The target was a DUF2059 domain-containing protein from Lentisphaera, shown here as what may be a single domain of it. Its binding site was mostly helical, an extended surface of aliphatic and aromatic side chains interspersed with charged and polar ones.

Target sequence: MKRLLSLLLFFSVFFTLNAADSYTSTLAEFLEASGVTSTHKKLANDLATKFGVSTTDSKYTKVLGEQISKLNSDLTPIYKQYVTENDLKSMIKFFKSPVGKGFVDAQPEILEKSVGVISEWKSGLKDTLLKSGGDALKKSLPGFSF

The starting design was a 71-residue minibinder with two helices joined by a loop: QDPRLILVVAAFFVDQILVYDVFKEIDDDIDDDDGDSPDVYDLIELLFEKIAKVTEPGAKFMKPVIRRADD

Structure prediction before any mutation:
């Protein structure tokens, strides 16, 4: 009994060493289930399209996949500071629920319209600064810096 | 339904606004370029690098919200 438990604990340590990939895999699943990865792909595709690169081009899709994999690895030590793997699994469960799926499905359009409103406001202010010749307007907006 | 779920969604939505803001900064810089167009693959790399930087505030905020949702 006690020696069998010791063997199980030894194998548990071995599985824990291999579980370092488990957190990264679970984080990737969370980023996919929440719509985050789809958002990143959309933004990268918008840049590619702006430069005339087909989003089905094999070089592009390879580079995009490599960047997503690198991002997931870079985010791992950040998320680990604040979020456990079990927390990630709880969030995955939420985003796969009917309410969570409803949010994920609506999220791209909501985000795009919300950021567009903010970006239009920022662009209008930037244009005002450029048309006003700079120095005089800087005195009128001392806290504003672009 | 569950008010804690709304807080999780709201916190995550704020994080995603920051990601779109990063993209708009890059996109606006391209339009202001003085004639030396950067390689699109360098811009994609820059986009993902900046995304990694803005994600930490969202992760910090999610920890307290998730803990209360489990209680």
């Amino acid at each position: 009994m006690k020696r069998l438990l010791s063997l199980l604990l030894f194998f548990s340590v071995f599985f824990t060493l291999n579980a370092a990939d488990s957190y990264t895999s679970t984080l990737a699943e969370f980023l996919e289930a929440s719509g985050v990865t789809s958002t990143h792909k959309k933004l990268a595709n918008d840049l590619a399209t702006k430069f005339g690169v087909s989003t089905t081009d094999s070089k592009y899709t390879k580079v995009l996949g490599e960047q997503i994999s690198k991002l997931n690895s870079d985010l791992t030590p950040i998320y680990k500071q604040y979020v456990t793997e079990n927390d990630l699994k709880s969030m995955i469960k939420f985003f796969k629920s009917p309410v969570g799926k409803g949010f994920v499905d609506a999220q791209p359009e909501i985000l795009e319209k919300s950021v567009g409103v903010i970006s239009e406001w920022k662009s209008g202010l930037k244009d005002t600064l450029l048309k006003s010749g700079g120095d005089a307007l800087k005195k009128s907006l001392p806290g504003f810096s672009f | 339904q569950d008010p804690r779920l709304i807080l999780v969604v709201a916190a995550f939505f704020v994080d995603q606004i920051l990601v779109y803001d990063v993209f708009k900064e890059i996109d606006d810089d391209i339009d202001d370029d003085d004639g030396d167009s950067p390689d699109v693959y360098d811009l994609i790399e820059l986009l993902f690098e900046k995304i990694a930087k803005v994600t930490e505030p969202g992760a910090k905020f999610m920890k307290p919200v998730i803990r209360r949702a489990d209680d």

Every structure and outcome below was computed, with binding judged from modelled interfaces and not from experiment. Each candidate was made from the incumbent, the best design up to that point, and compared with it. Substitutions always refer to the binder.

## Candidate 1

L5->M, F23->L, D32->E and Y41->A together reduced predicted binding. In the starting design, L5 had rested on target F94, F23 on target L43, D46 and L47, and Y41 on target K59, Y60 and V63, while D32 had no stable partner. The candidate could not be placed reliably. Shrinking two aromatic side chains was a plausible cause, though no substitution was isolated.

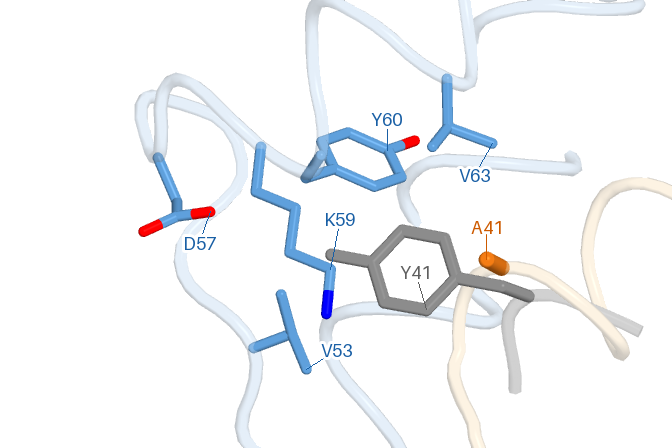
Y41->A near target K59, Y60 and V63, with the old side chain gray, the new one orange and target residues blue. Only one of the repeated predictions is pictured each time, with dashes for its possible hydrogen bonds; the description keeps to bonds found in a majority of the models.

## Candidate 2

With V19->A, V40->P and D71->Q, predicted affinity rose, and all three were carried forward. At the start of the second helix, where proline is often well tolerated, P40 kept valine's contact with target F51 and traded target L47 for V53. Position 19 still only grazed the target, and position 71 stayed free. Elsewhere, binder Q16 gained a hydrogen bond to target Q107, and binder F12 moved from target S34 and V36 to Y79. The credit belonged to the set.

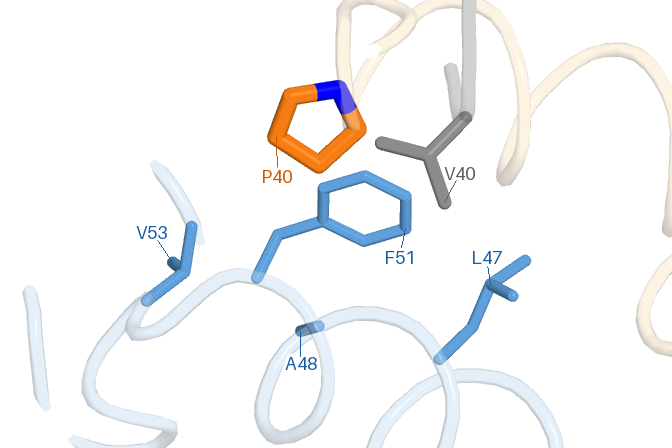
V40->P with target L47, A48, F51 and V53.

## Candidate 3

F23->Q ranked lower. In the first helix, the phenylalanine had covered target L43, D46 and L47, whereas glutamine reached only L43. Binder F12 also lost target Y79. A polar amide was probably a poor replacement for a broad ring lying across leucines.

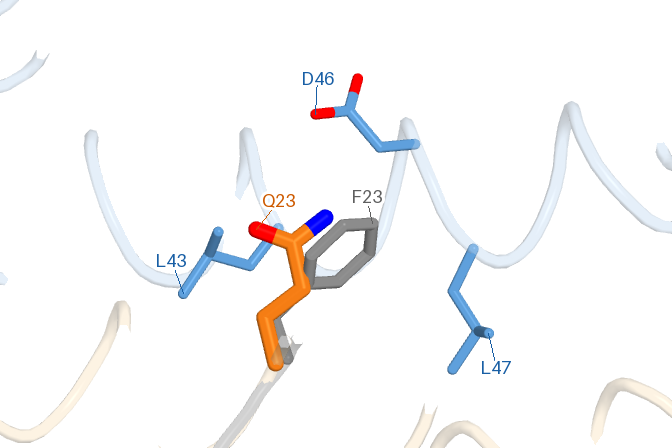
F23->Q with target L43, D46 and L47.

## Candidate 4

The combination of Q16->H, I51->M and K63->M was computed to be unfavorable. Histidine kept the hydrogen bond to target T39, but lost the one to Q107 and the packing against L111. M51 exchanged target L71 for L43, and M63 stayed on target Y82. Either the rigid ring at 16 or the departure from L71 could have contributed.

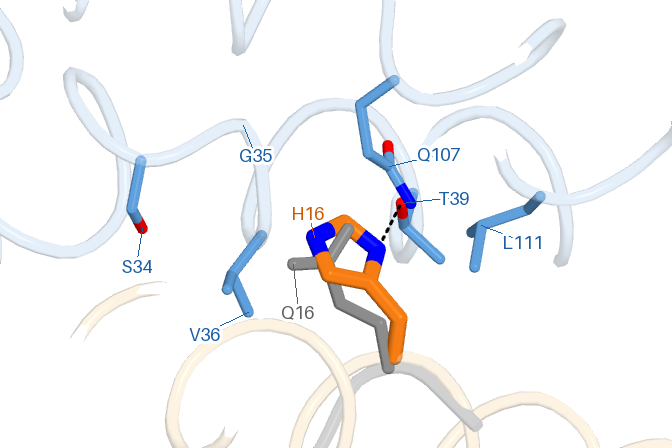
Q16->H with target V36, T39, Q107 and L111.

## Candidate 5

E45->L, F61->Y, K63->L and I66->P, all in the second helix, ranked worse. L45 stayed against target Q67 and L63 added target V83, but Y61 and P66 gave up target L129 and D87, respectively. The binder shifted, pulling both F48 and I51 off target L71. Proline lacks the backbone NH that a helix needs and may have distorted this one, though four simultaneous changes left that uncertain.

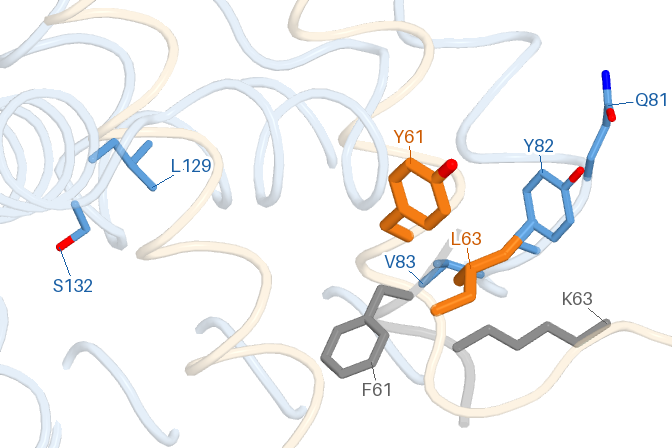
K63->L and F61->Y with target Y82, V83 and L129.

## Candidate 6

D21->E left predicted binding essentially unchanged, so the incumbent stayed. Aspartate had formed a salt bridge with target K122, which the longer glutamate only brushed. That bridge apparently contributed little.

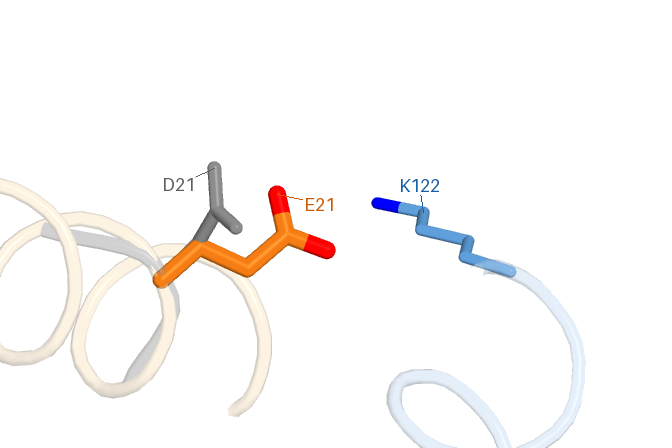
D21->E with target K122.

## Candidate 7

Predicted affinity fell sharply with S37->Q, I44->A, F48->V and I66->T. Binder F48 had sat among target H40, A44, L64, Q67, I68 and L71, with binder I44 nearby on target Y60. S37 had only skimmed target F51, and I66 had touched target D87. No dependable binding mode emerged, perhaps because the smaller side chains at 44 and 48 left a largely hydrophobic surface unfilled.

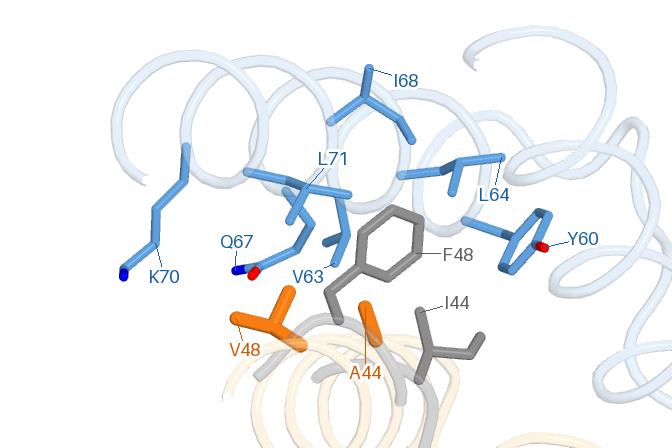
F48->V and I44->A with target Y60, L64, Q67, I68 and L71.

## Candidate 8

D70->E ranked about level with the incumbent and was not kept. Both acids, at the end of the second helix, sat close to target D87, so the pairing of like charges remained. Gains along the first helix came with lost polar contacts along the second.

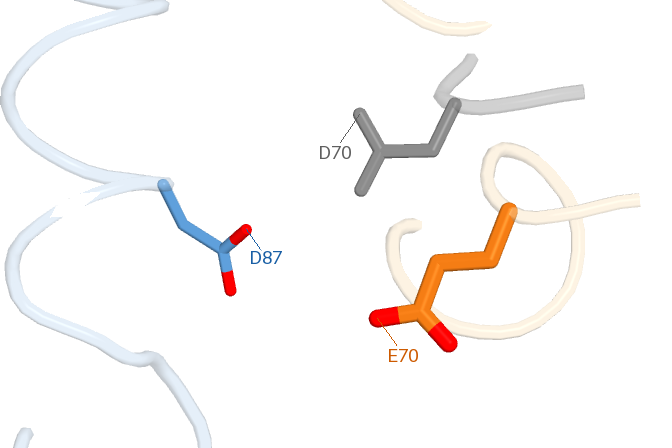
D70->E with target D87.

## Candidate 9

Reversing a charge with E45->R made no appreciable difference to predicted binding, and the incumbent stood. Arginine lay against target Q67 just as glutamate had, suggesting that this neutral partner had little preference for either charge.

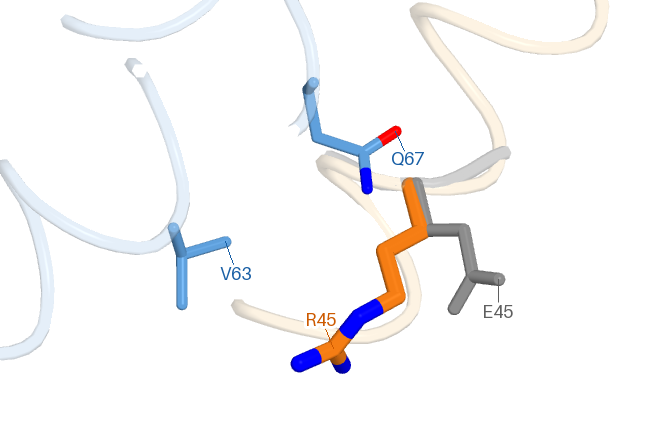
E45->R with target V63 and Q67.

## Candidate 10

V14->R, D21->Q, E56->K and P57->K left the ranking about the same, and none was retained. R14 moved from target L125 to K122, while Q21 lost the salt bridge to that lysine. K56 stayed on target I78 and replaced a hydrogen bond to target Y82 with a salt bridge to target D74. Position 57 had no lasting contact before or after. These exchanges may have cancelled out, or each may have mattered little.

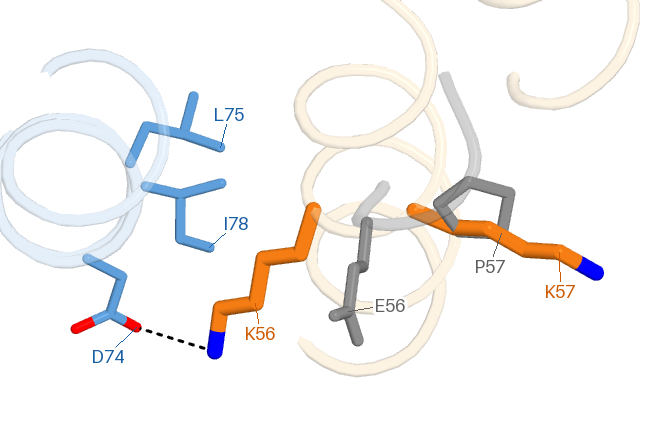
E56->K and P57->K with target D74, L75 and I78, the old binder laid onto the new pose.

## Candidate 11

Y41->A on its own greatly reduced predicted binding. The tyrosine, early in the second helix, had spread across target K59, Y60 and V63, a span that a methyl group cannot cover. Without it, the binder had no credible placement. This marked Y41 as a likely anchor and suggested that its loss could have been enough to explain candidate 1.

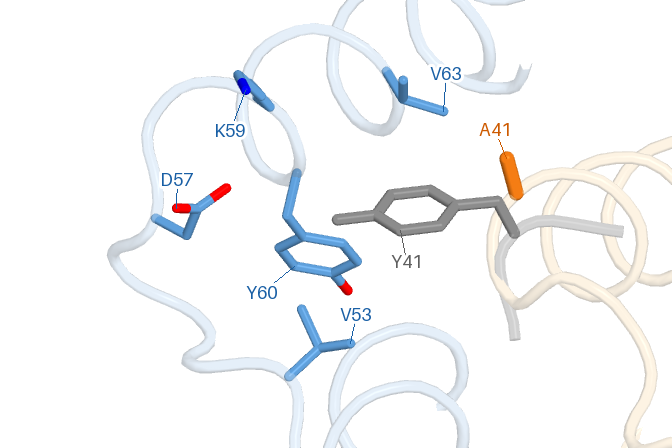
Y41->A with target K59, Y60 and V63.

## Candidate 12

I17->F, A19->Y and M62->V ranked far lower. Binder I17 had touched target W121, A19 had sat just at the edge of target H40 and L43, and M62 had reached target Y79 and V83. The new complex was too uncertain to read. Two added rings might have crowded the first helix against the target, while valine offered less reach than methionine.

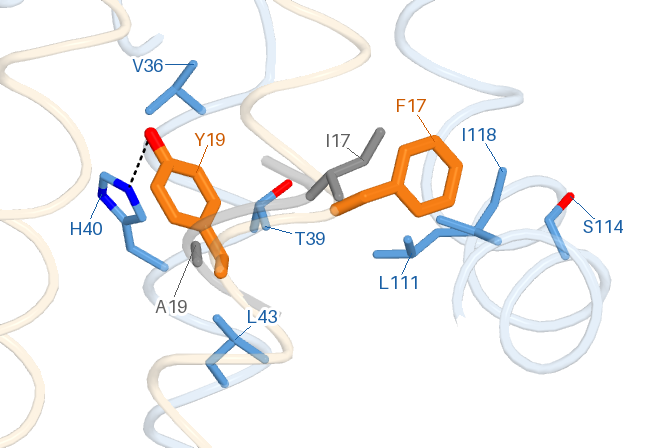
I17->F and A19->Y with target H40, L43, L111 and I118.

## Candidate 13

V8->I, V14->M, I17->L and G58->N improved predicted binding and became part of the incumbent. The slightly larger I8 added target V83 to its contact with M91. L17 left target W121 for L111, S114 and I118, while M14 lost target L125 and position 58 remained without a partner.

Nearby, binder L5 and V9 came off target F94, binder R4 gained a salt bridge to target D87, and binder F12 picked up target L31. A better fit of the first helix along these hydrophobic residues was a reasonable reading, but no single substitution could claim it.

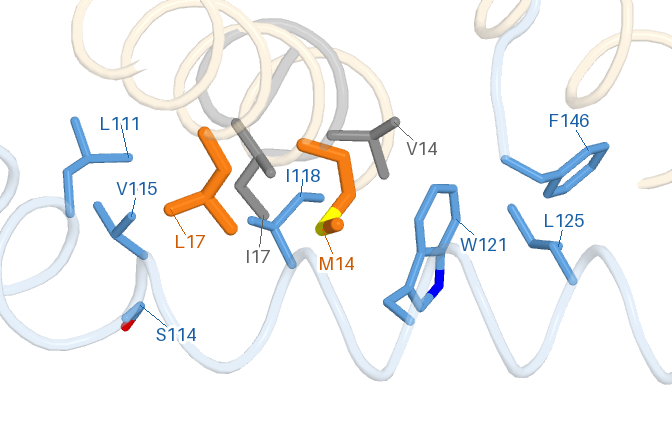
I17->L and V14->M with target L111, S114, I118, W121 and L125.

## Candidate 14

E56->D was unfavorable in the calculations. Glutamate had leaned on target I78, and aspartate, one methylene shorter, scarcely reached it. Binder I8, F12 and K63 lost contacts too. Since the charge was the same, shorter reach or aspartate's weaker taste for helices was the likelier cause.

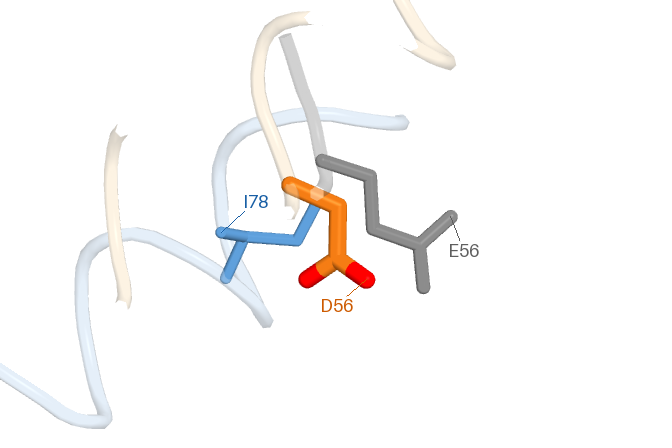
E56->D with target I78.

## Candidate 15

P57->A ranked higher and was carried forward. Neither residue made steady contact with the target, so the interface offered no direct explanation. Alanine may have steadied the middle of the second helix, although removing this proline for lysine, amid other changes in candidate 10, had brought no net gain.

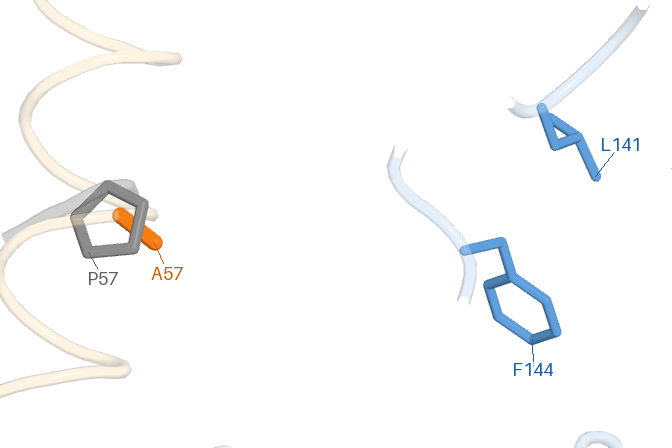
P57->A with target L141 and F144.

## Candidate 16

With E56->K alone, predicted affinity held roughly steady, and glutamate was kept. Lysine rested on target I78 as its predecessor had. Taken with the aspartate result, this suggested that a long side chain mattered more here than the sign of its charge.

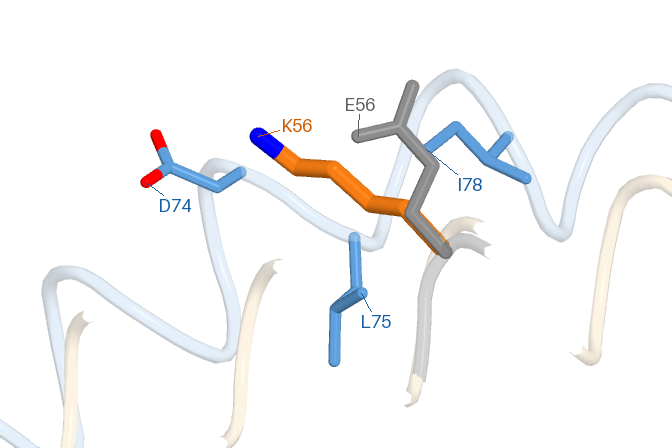
E56->K with target D74, L75 and I78.

## Candidate 17

F13->Q, D15->P, F23->Y and F48->L ranked much worse. Binder F13 had lain against target F103, Q107, I110 and L111, and D15 had grazed target Y79. F23 and F48 had occupied their leucine-lined patches. The candidate found no trustworthy position on the target. Altering three interface phenylalanines while putting proline into the first helix gave several possible causes that could not be separated.

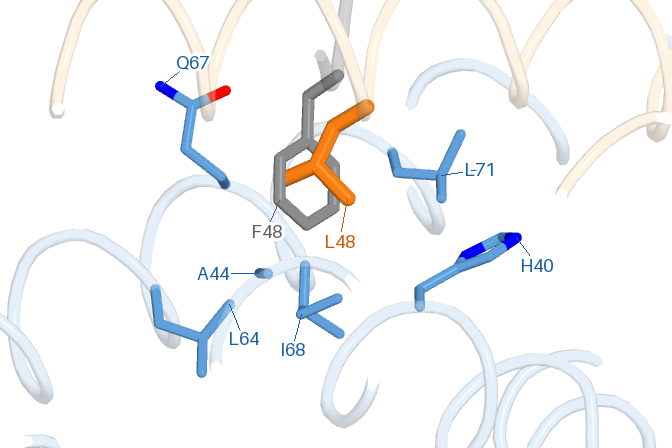
F48->L with target H40, A44, L64, Q67, I68 and L71.

## Candidate 18

R4->H, L5->D, D15->E and Y41->R caused a large fall in predicted affinity. H4 lost the salt bridge to target D87, and D5 retained only target M91, though E15 gained a hydrogen bond to target H40. R41 held on to target V63 but lost K59 and Y60, including a hydrogen bond to the Y60 backbone. Together with the alanine result, this hinted that position 41 needed a ring and not merely length, although the other changes may have shared the blame.

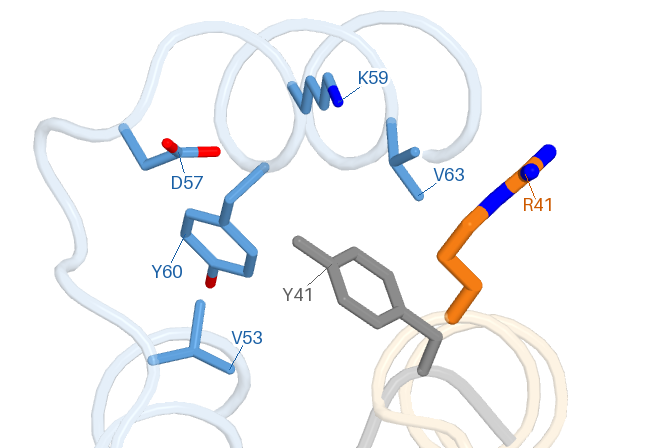
Y41->R with target K59, Y60 and V63.

## Candidate 19

F12->W, F23->D, F48->R and I51->V were computed to be strongly unfavorable. W12 left target L31, V36 and Y79 for S34, F95, F103 and Q107. D23 kept only target L43, and V51 lost target L71. R48 formed a hydrogen bond with target Q67 and a salt bridge with target D74, but abandoned target H40, A44, L64 and I68. The new polar contacts apparently could not make up for the lost hydrophobic packing.

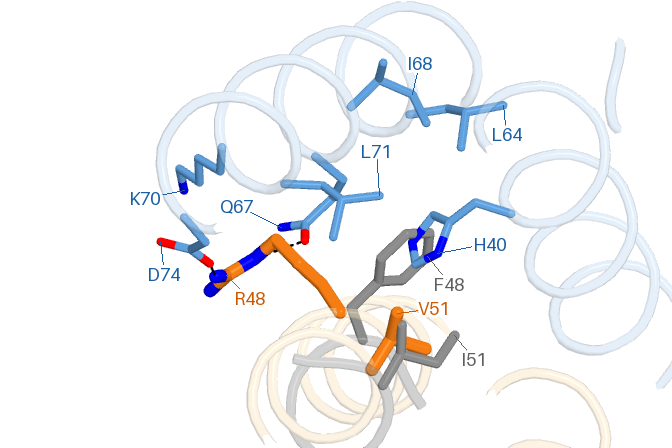
F48->R and I51->V with target H40, L64, Q67, I68, L71 and D74.

## What the target favored

Candidate 15 was the best overall, ranking far above the start with a confidently modelled interface. It carried V8->I, V14->M, I17->L, V19->A, V40->P, P57->A, G58->N and D71->Q.

Final sequence: QDPRLILIVAAFFMDQLLAYDVFKEIDDDIDDDDGDSPDPYDLIELLFEKIAKVTEANAKFMKPVIRRADQ

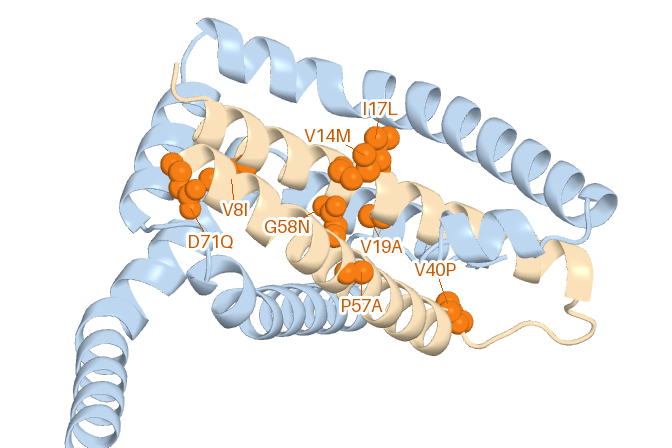
The final complex, with the target pale blue, the binder pale orange and side chains that differ from the start as orange spheres.

The predictions favored two helices presenting a long hydrophobic face. The clearest evidence was for aromatic rings at binder position 41, against target K59, Y60 and V63, and position 23, against target L43 and L47. Binder F12, F13 and F48 also packed broadly, but were only replaced in groups, all of which ranked far lower. Aliphatic I8, L17 and I51, with P40, filled out the face, and Q16 supplied hydrogen bonds to target T39 and Q107.

At the margins, the predictions tolerated either charge at binder positions 45 and 56, provided 56 was long enough to reach target I78, and depended little on the salt bridge from position 21. They preferred alanine to proline at 57. Above all, they argued against trading the interface rings for small or polar side chains, even when the trade brought a new salt bridge.